The target is the glycine cleavage system H protein of a Dehalococcoidia bacterium. Its modelled binding site is an acidic surface formed by several loops and the helices near the C-terminus, with a few hydrophobic side chains among the carboxylates. The binder is an antibody Fv, numbered sequentially along each chain. All structures and outcomes here come from a structural model and are plausible predictions that no experiment has checked.

Target sequence: MGEGEPTQTPHDLAYSNDHLWVRRDGGEALLGVTAFACDQLGEIVYVELPEAGTVLHQDEPFGVIESVKSVSDLFAPVSGLVVERNDAAVGAPEVIGQSPYGEGWLLRVSVGDEGEMDSLMDATTYRETFLGD

Starting design: VH: EVQLQESGPSLVKPSQTLSLTCSVTGDSVTSDAWSWIRKFPGNKLEYMGYILTSGSADYHPSLKSRISITRDTSKNQYYLQLNSVTTEDTATYYCASRHLNVWGAGTTVTVSS VL: DIVLTQSPATLSVTPGDSVSLSCRASQSIYRVLHWYQQKSHESPRLLIKYASRSLSGIPSRFSGSGSGTDFTLSINSVETEDFGMYFCQQDLQRLATFGGGTKLEIK

A model of the two together, with the target as the first chain:
């Protein structure tokens, strides 16, 4: 369904300048790569992600994503303890581009600092900033 | 409520090292990322660099050879060290949060013989 | 290094005038452009983020516009409390840069 659907930017997420999204659920959050970034990257063939127990630091690289034409660092949108890594995405990286906000999630983290969320964009701001809406 | 306060010398001689301290209250120095900014005579602002929660720092390319930003968790402080200063380093120095939503009051440093 | 050029350097006005301050980027920064006010003896204060998003508590007479390389801060009906320095700042890259500032002063 849908024929050339516009790039999605779910309104319930927060977004970083480095094109990571954050979905809050209590004291935890899911992290992933935006559909816009996936479009810019093209076909995703490899991802390297930290194991559960790793501490992320906002604005620091935490992993690597590779497409057929480029390799990019993944920068943490928030600090937190990795509580779950999406091993399905590690084993089948194409899912990241196919379902960036669903099955293509990357990490689940325990978020410790609510103040860091204030540095992120809402969906309207992210779309206006990068997509021109 | 986070508050930042700069301290250090107001006068430094050319070729010496400028050392400034930022005291952080209302937050832990290790729970956030912090920056140093300076304002030159004539009102030009320069983002000098930052230190991340991990302790990693990054600096303005023009300063990389002579700048260091560090922290001391036991004192809840972070620091600016700028080596080999010249009169062109005369400025008001501010500490601020990494993303510039919280600023210190600023401290004026004159580099003069 | 992304250079931000602000103009004019000084703007002399009478309270009640409406003014526009310009910021031009050396390359596209999308809308990752923020505006600060700095009054005498004060630290900079964030007014507008992401080109046009006003912060809570900022008077409605302040508004921002622009994208790409050309940005404008507008002050509708300047008040005496508005005199001071205005800076644009980008952080599309991890190391932010600032414009050279515009001084808004009483005529």
């Amino acid at each position: 369904m849908g024929e050339g659907e516009p790039t999605q930017t779910p309104h319930d997420l927060a977004y970083s300048n480095d094109h990571l999204w954050v979905r809050r659920d209590g004291g935890e959050a899911l992290l992933g790569v935006t559909a816009f970034a996936c479009d810019q990257l093209g076909e995703i063939v490899y991802v390297e992600l930290p194991e559960a127990g790793t501490v992320l630091h906002q604005d620091e690289p935490f992993g690597v994503i590779e497409s057929v034409k480029s390799v990019s660092d993944l920068f943490a949108p928030v600090s937190g303890l990795v509580v779950e890594r999406n091993d399905a995405a590690v084993g089948a990286p194409e899912v990241i581009g196919q379902s960036p906000y669903g099955e293509g999630w990357l990490l689940r983290v325990s978020v410790g600092d609510e103040g860091e969320m204030d540095s992120l964009m809402d969906a309207t701001t992210y779309r206006e900033t990068f997509l021109g809406d | 409520e986070v508050q930042l306060q700069e301290s250090g010398p107001s006068l430094v001689k050319p070729s010496q090292t400028l050392s400034l301290t930022c005291s952080v209250t209302g937050d832990s120095v290790t729970s956030d990322a912090w920056s140093w900014i300076r304002k030159f005579p004539g009102n030009k602002l320069e983002y000098m660099g930052y230190i991340l929660t991990s302790g990693s720092a990054d600096y303005h390319p023009s300063l990389k050879s002579r700048i260091s930003i560090t922290r001391d968790t036991s004192k809840n402080q972070y620091y600016l060290q700028l080596n080999s200063v010249t009169t062109e380093d005369t400025a008001t120095y501010y500490c601020a949060s990494r993303h510039l939503n919280v600023w210190g009051a600023g401290t004026t440093v004159t580099v003069s013989s | 290094d992304i250079v931000l050029t602000q103009s004019p350097a000084t703007l002399s006005v009478t309270p009640g005038d409406s003014v526009s301050l310009s910021c031009r980027a050396s390359q596209s920064i999308y809308r990752v452009l923020h505006w600060y006010q700095q009054k005498s003896h004060e630290s900079p204060r964030l007014l507008i983020k992401y080109a046009s998003r006003s912060l809570s508590g900022i008077p409605s007479r302040f508004s921002g516009s622009g994208s790409g390389t050309d940005f404008t801060l507008s002050i509708n009906s300047v008040e005496t409390e508005d005199f001071g320095m205005y800076f644009c700042q980008q952080d599309l890259q991890r190391l932010a840069t600032f414009g050279g500032g515009t001084k808004l002063e009483i005529k």

The starting design serves as the first lead. Step one combines heavy-chain T53N with light-chain R94K. Thr53 hydrogen-bonds to target His57, while Arg94 forms salt bridges with target Asp18 and Asp59 and rests against Phe75. The pair is computed to be unfavorable, and no reliable complex emerges. Lysine may span the two carboxylates less well than arginine, although either mutation could be responsible.

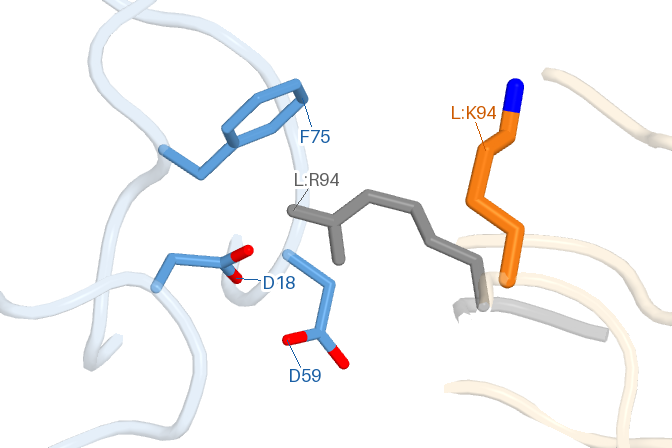
Light-chain R94K overlaid on the earlier pose, with the old side chain gray, the new one orange, and target Asp18, Asp59 and Phe75 blue. Here and below, any dashes link polar atoms that lie close in one sampled model; the text counts only contacts that most of the models share.

Step two makes heavy-chain D32R and S56N. Asp32 has no stable target contact, and Ser56 only grazes target Glu60. This is predicted to be advantageous, and both mutations enter the current lead. Neither new residue adds a contact, but heavy-chain Arg98 now meets target Asp59, and light-chain Tyr50 hydrogen-bonds to target Asn17. A more positive binder may suit this acidic surface.

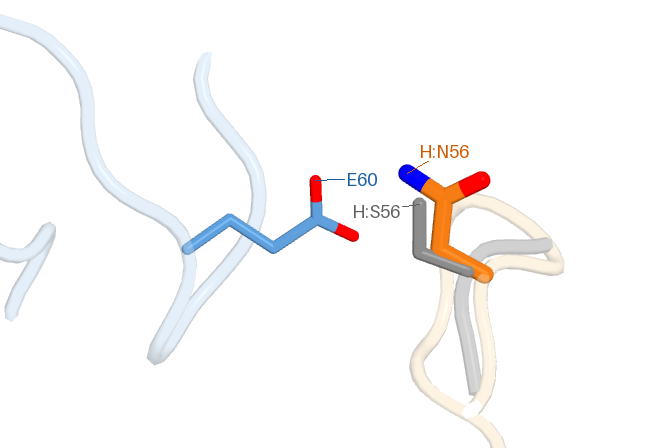
Heavy-chain S56N beside target Glu60.

Step three, light-chain R31P, replaces an arginine that lies against target Glu128 and Thr129 and hydrogen-bonds to the backbone of both. The mutation is predicted to be severely damaging, leaving no dependable pose. Proline lacks both a backbone NH and side-chain donors, so it probably cannot sustain these bonds.

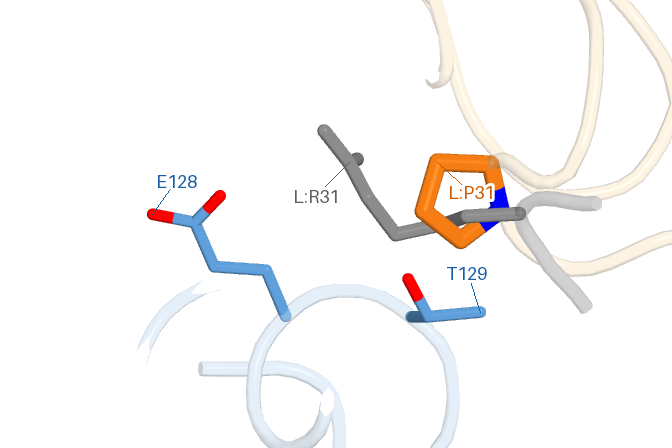
Light-chain R31P with target Glu128 and Thr129.

Neighboring light-chain Tyr30, which nestles against target Phe36 and Phe130, undergoes Y30V in step four. The result is computed to be highly unfavorable, with the binder's placement uncertain. Valine is probably too short to reach across these aromatic rings.

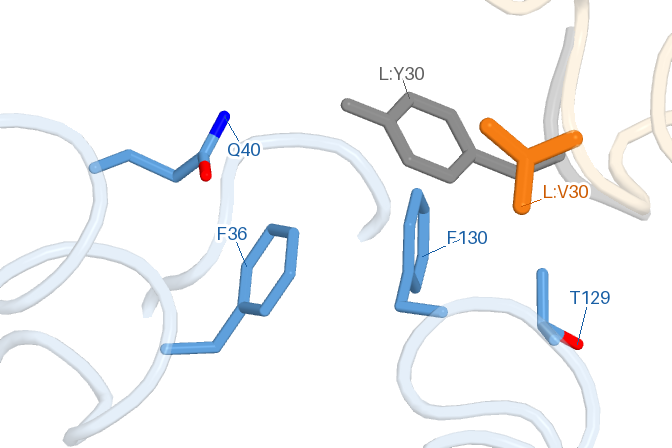
Light-chain Y30V overlaid on the earlier pose, with target Phe36, Gln40, Thr129 and Phe130.

Step five pairs heavy-chain S54V with light-chain D91T. Ser54 touches target His57 and hydrogen-bonds to Glu60, whereas Asp91 merely brushes target Asn17. Together they are predicted to be very damaging, and no clear pose results. Loss of the serine hydroxyl is a possible cause, but the two effects cannot be separated.

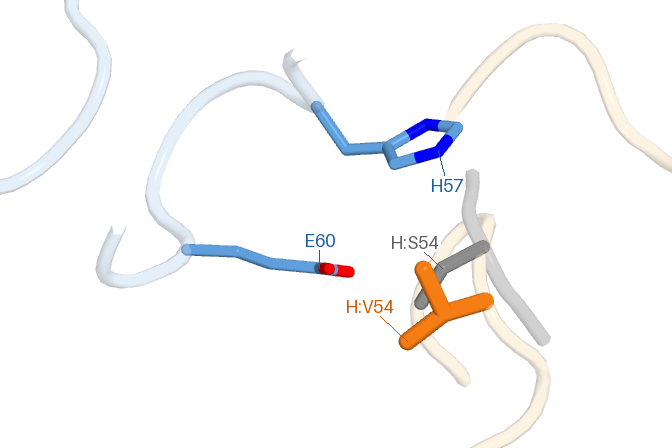
Heavy-chain S54V with target His57 and Glu60.

In step six, heavy-chain S54G changes the same serine, alongside light-chain Y50F. Tyr50 bonds to target Asn17 and lies against Met121 and Thr125. The combination is computed to be strongly unfavorable and yields no trustworthy complex. Each mutation removes a hydrogen-bonding hydroxyl, which may loosen both chains' hold at once.

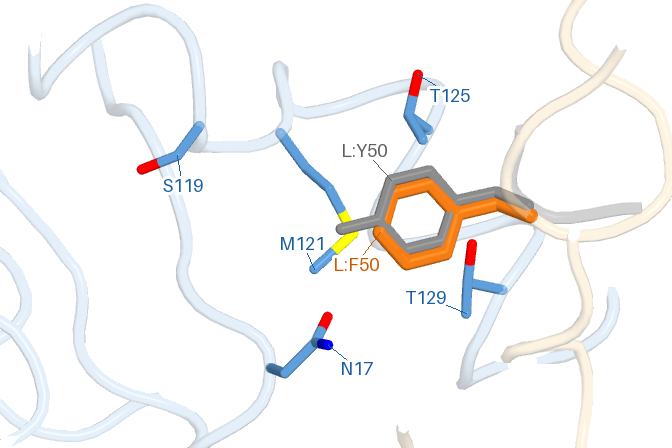
Light-chain Y50F overlaid on the earlier pose, with target Asn17, Ser119, Met121, Thr125 and Thr129.

Step seven introduces heavy-chain L52N and N56S with light-chain A96P. Leu52 leans on target Glu60, Asn56 skims it, and Ala96 has no lasting contact. The set is predicted to be damaging, and its contacts are unresolved. Lost leucine packing or a loop reshaped by proline could contribute.

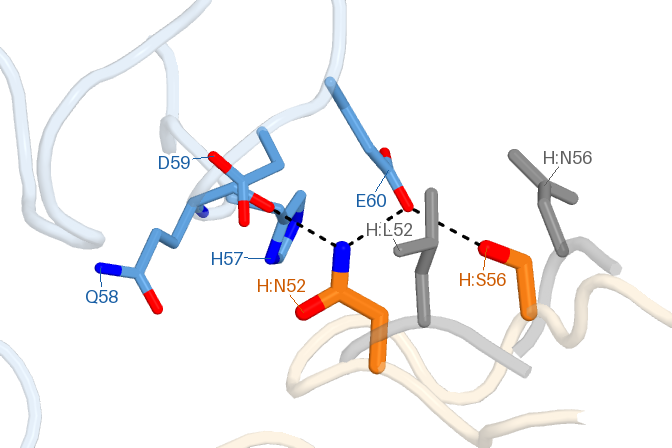
Heavy-chain L52N and N56S with target His57, Gln58, Asp59 and Glu60.

Step eight makes light-chain R31T, V32G and S52K. Arg31 holds the target backbone at Glu128 and Thr129, Val32 touches target Phe130, and Ser52 has no steady partner. This variant is computed to be far less favorable than the current lead and cannot be placed reliably. Shortening two adjacent side chains plausibly removes support for the target's terminal helix.

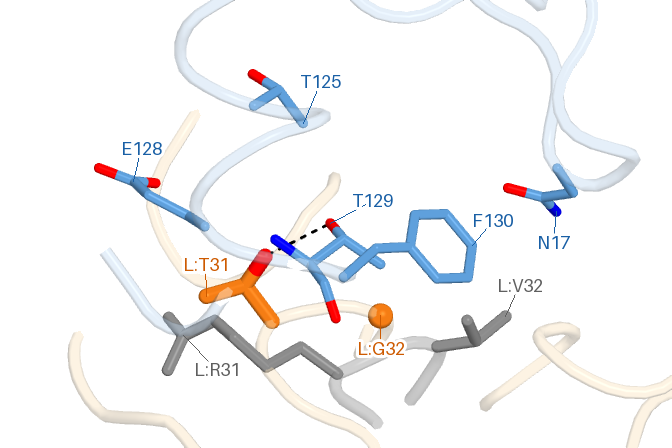
Light-chain R31T and V32G with target Asn17, Thr125, Glu128, Thr129 and Phe130.

Step nine changes that backbone-binding arginine alone, through light-chain R31N. It is predicted to be highly damaging, again without a settled pose. Asparagine can donate hydrogen bonds and retains a backbone NH, so arginine's reach or charge, absent from all three replacements, is probably what matters.

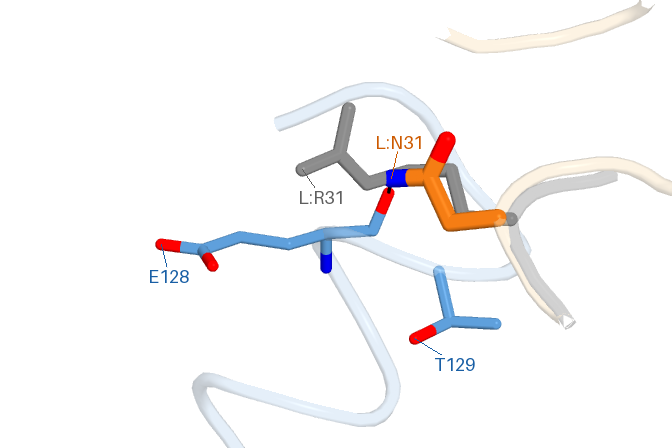
Light-chain R31N with target Glu128 and Thr129.

Step ten combines heavy-chain S54T, at the contact with target His57 and Glu60, and light-chain Y50L, at the contact with target Asn17, Met121 and Thr125. The outcome is computed to be very unfavorable, with no credible arrangement. Threonine keeps a hydroxyl, so its extra methyl may fit poorly, or the cost may lie with leucine.

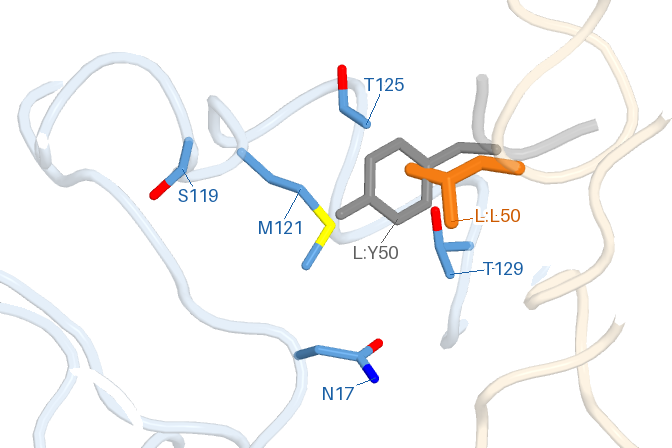
Light-chain Y50L with target Asn17, Ser119, Met121, Thr125 and Thr129.

In step eleven, heavy-chain L52R replaces the leucine resting on target Glu60. Despite the complementary charge, it is predicted to be damaging, and the pose is undetermined. Like the earlier asparagine variant, this is consistent with a preference for compact, nonpolar packing here.

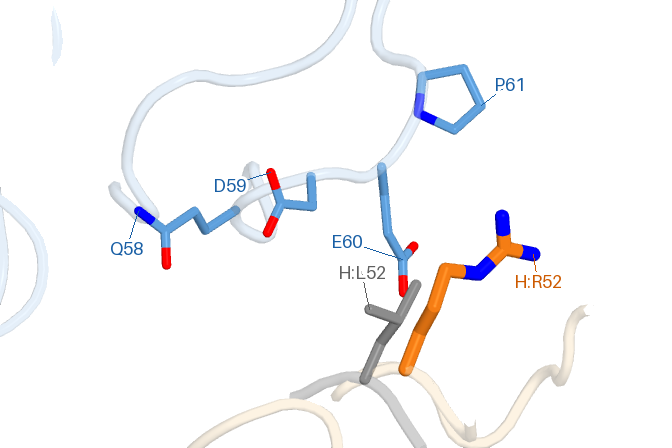
Heavy-chain L52R with target Gln58, Asp59, Glu60 and Pro61.

Step twelve brings light-chain Y30F, Y50M and R94D. Tyr30 contacts target Phe36 and Phe130; Tyr50 meets target Asn17, Met121 and Thr125; and Arg94 engages target Asp18, Asp59 and Phe75. The trio is computed to be strongly unfavorable and has no well-defined pose. An aspartate facing two carboxylates is a likely source of repulsion, though it is not tested alone.

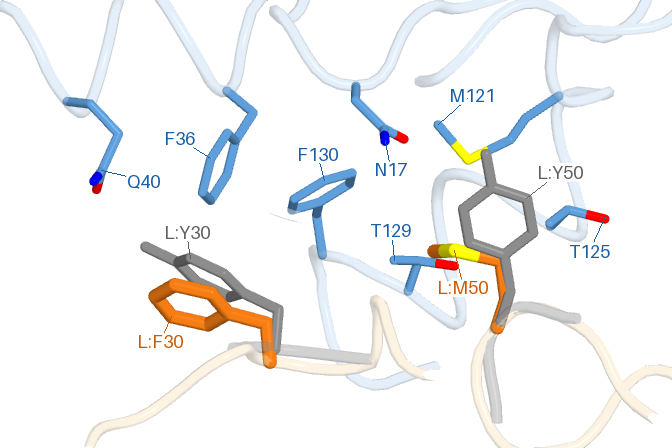
Light-chain Y30F and Y50M overlaid on the earlier pose, with target Asn17, Phe36, Gln40, Met121, Thr125, Thr129 and Phe130.

Step thirteen joins heavy-chain S31H to light-chain V32S and R94L. Ser31 lightly touches target Asp113 and Glu116, Val32 abuts target Phe130, and Arg94 bridges target Asp18 and Asp59. These mutations are predicted to be severely damaging, leaving the geometry unclear. Lost salt bridges and reduced hydrophobic contact could both contribute.

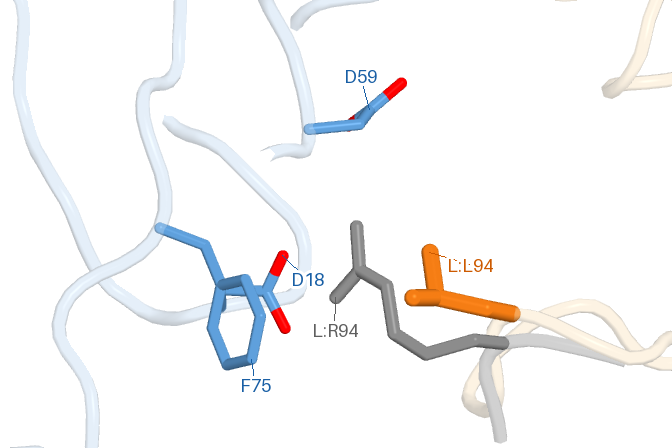
Light-chain R94L overlaid on the earlier pose, with target Asp18, Asp59 and Phe75.

Step fourteen makes heavy-chain D58N and H99N with light-chain Y30F. Asp58 has no persistent contact, His99 hydrogen-bonds to target Asp59, and Tyr30 sits against target Phe36 and Phe130. The combination is computed to be favorable and becomes the current lead. Phe30 preserves both aromatic contacts, suggesting that the hydroxyl is dispensable, while neither asparagine steadily engages the target. The contacts do not explain the gain, although removing a negative charge may help.

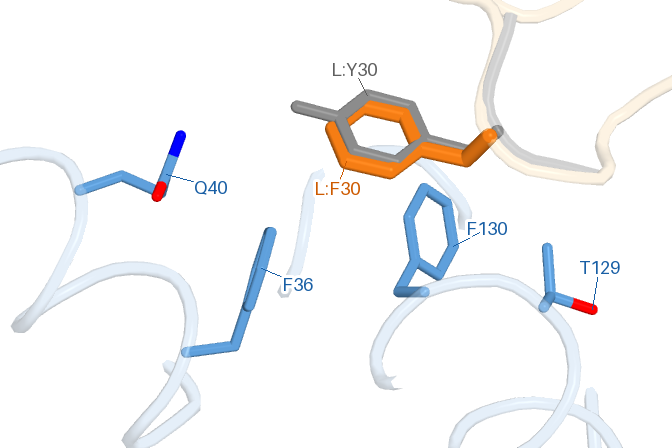
Light-chain Y30F with target Phe36, Gln40, Thr129 and Phe130.

Step fifteen, light-chain Y50T, replaces a ring that now touches target Met121 and Thr125. It is predicted to be tolerated, with essentially no change, and the current lead keeps tyrosine. The binder adopts a different pose in which Thr50 meets target Ser119, so repositioning may compensate for the missing ring.

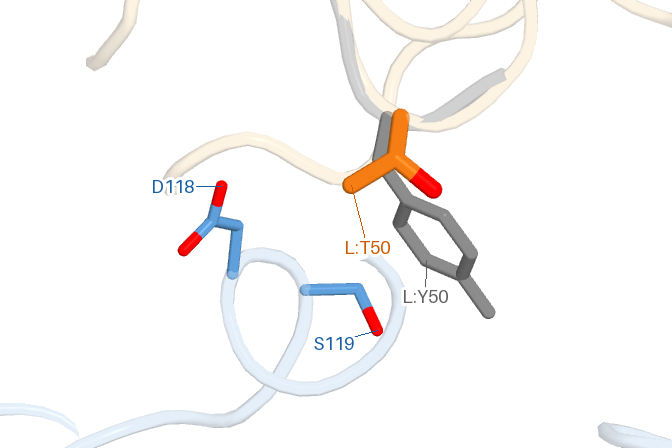
Light-chain Y50T with target Asp118 and Ser119, the old binder overlaid on the new pose.

Step sixteen, heavy-chain N99H, restores histidine where asparagine has no stable contact. The reversion is predicted to be advantageous and is carried forward. His99 hydrogen-bonds to target Asp59 and rests on Ser119, which probably accounts for the gain. Elsewhere, heavy-chain Ser54 gains a backbone hydrogen bond to target His57, and heavy-chain Asp27 approaches the like-charged target Asp113. Packing is lost between heavy-chain Arg98 and target Asp59, and between light-chain Phe30 and target Phe36.

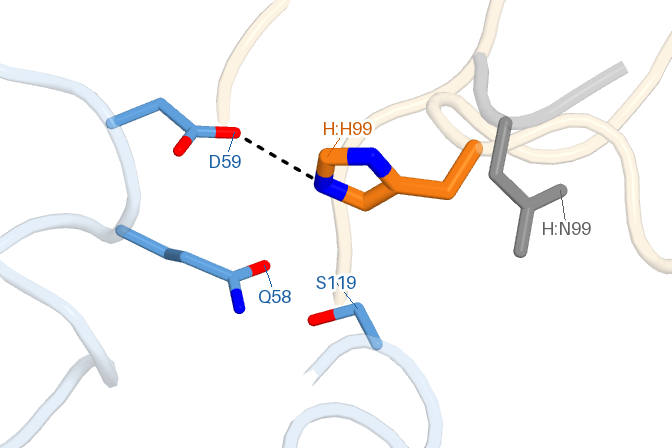
Heavy-chain N99H with target Gln58, Asp59 and Ser119.

Step seventeen combines heavy-chain N56S and N101D with light-chain F30V. Asn56 now hydrogen-bonds to target Glu60, Asn101 grazes target Asp118, and Phe30 lies against target Phe130. The result is computed to be highly unfavorable, without a reliable pose. Valine is a suspect given step four, but a lost hydrogen bond and a new carboxylate near Asp118 may add to the cost.

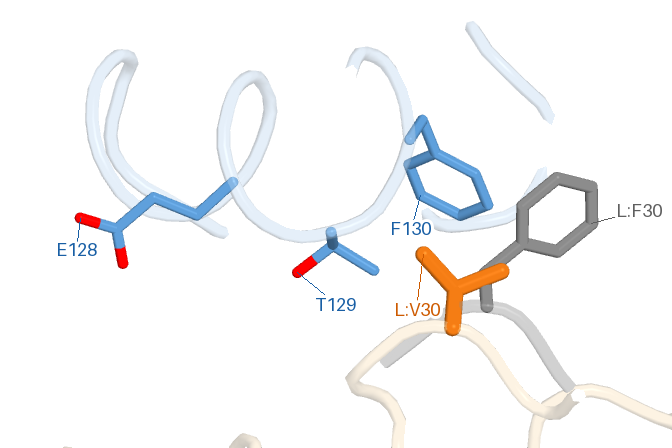
Light-chain F30V with target Glu128, Thr129 and Phe130.

The best design comes from step sixteen and carries heavy-chain D32R, S56N and D58N with light-chain Y30F. It is computed to be far more favorable than the start, with moderate confidence in its interface.

Final design: VH: EVQLQESGPSLVKPSQTLSLTCSVTGDSVTSRAWSWIRKFPGNKLEYMGYILTSGNANYHPSLKSRISITRDTSKNQYYLQLNSVTTEDTATYYCASRHLNVWGAGTTVTVSS VL: DIVLTQSPATLSVTPGDSVSLSCRASQSIFRVLHWYQQKSHESPRLLIKYASRSLSGIPSRFSGSGSGTDFTLSINSVETEDFGMYFCQQDLQRLATFGGGTKLEIK

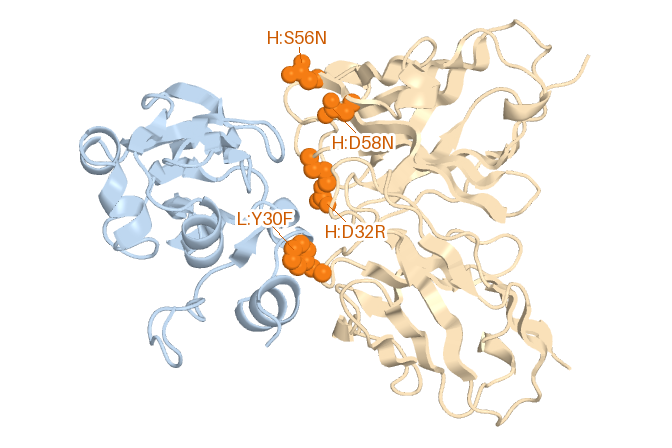
The final complex, with the target pale blue, the binder pale orange and side chains that differ from the start as orange spheres.

The predictions favor a binder that answers this target's carboxylates with arginines and hydrogen-bond donors. In the final model, heavy-chain Arg32 and Arg98 form salt bridges with target Asp113 and Asp59, respectively, light-chain Arg53 with target Asp122 and Glu128, and light-chain Arg94 with target Asp18. Single mutations give the clearest support for light-chain Arg31 at the target's terminal helix, an aromatic ring at light-chain position 30 against target Phe130, heavy-chain His99 beside target Asp59, and heavy-chain Leu52 against target Glu60. Combined mutations suggest, less firmly, keeping the small, polar heavy-chain Ser54 and Asn56, along with light-chain Val32 and Arg94. Light-chain position 50 accepts threonine with a change of pose. The predictions disfavor shortening light-chain residues 30 to 32, placing acidic groups beside the target's own, and trading the leucine's packing for an extra positive charge.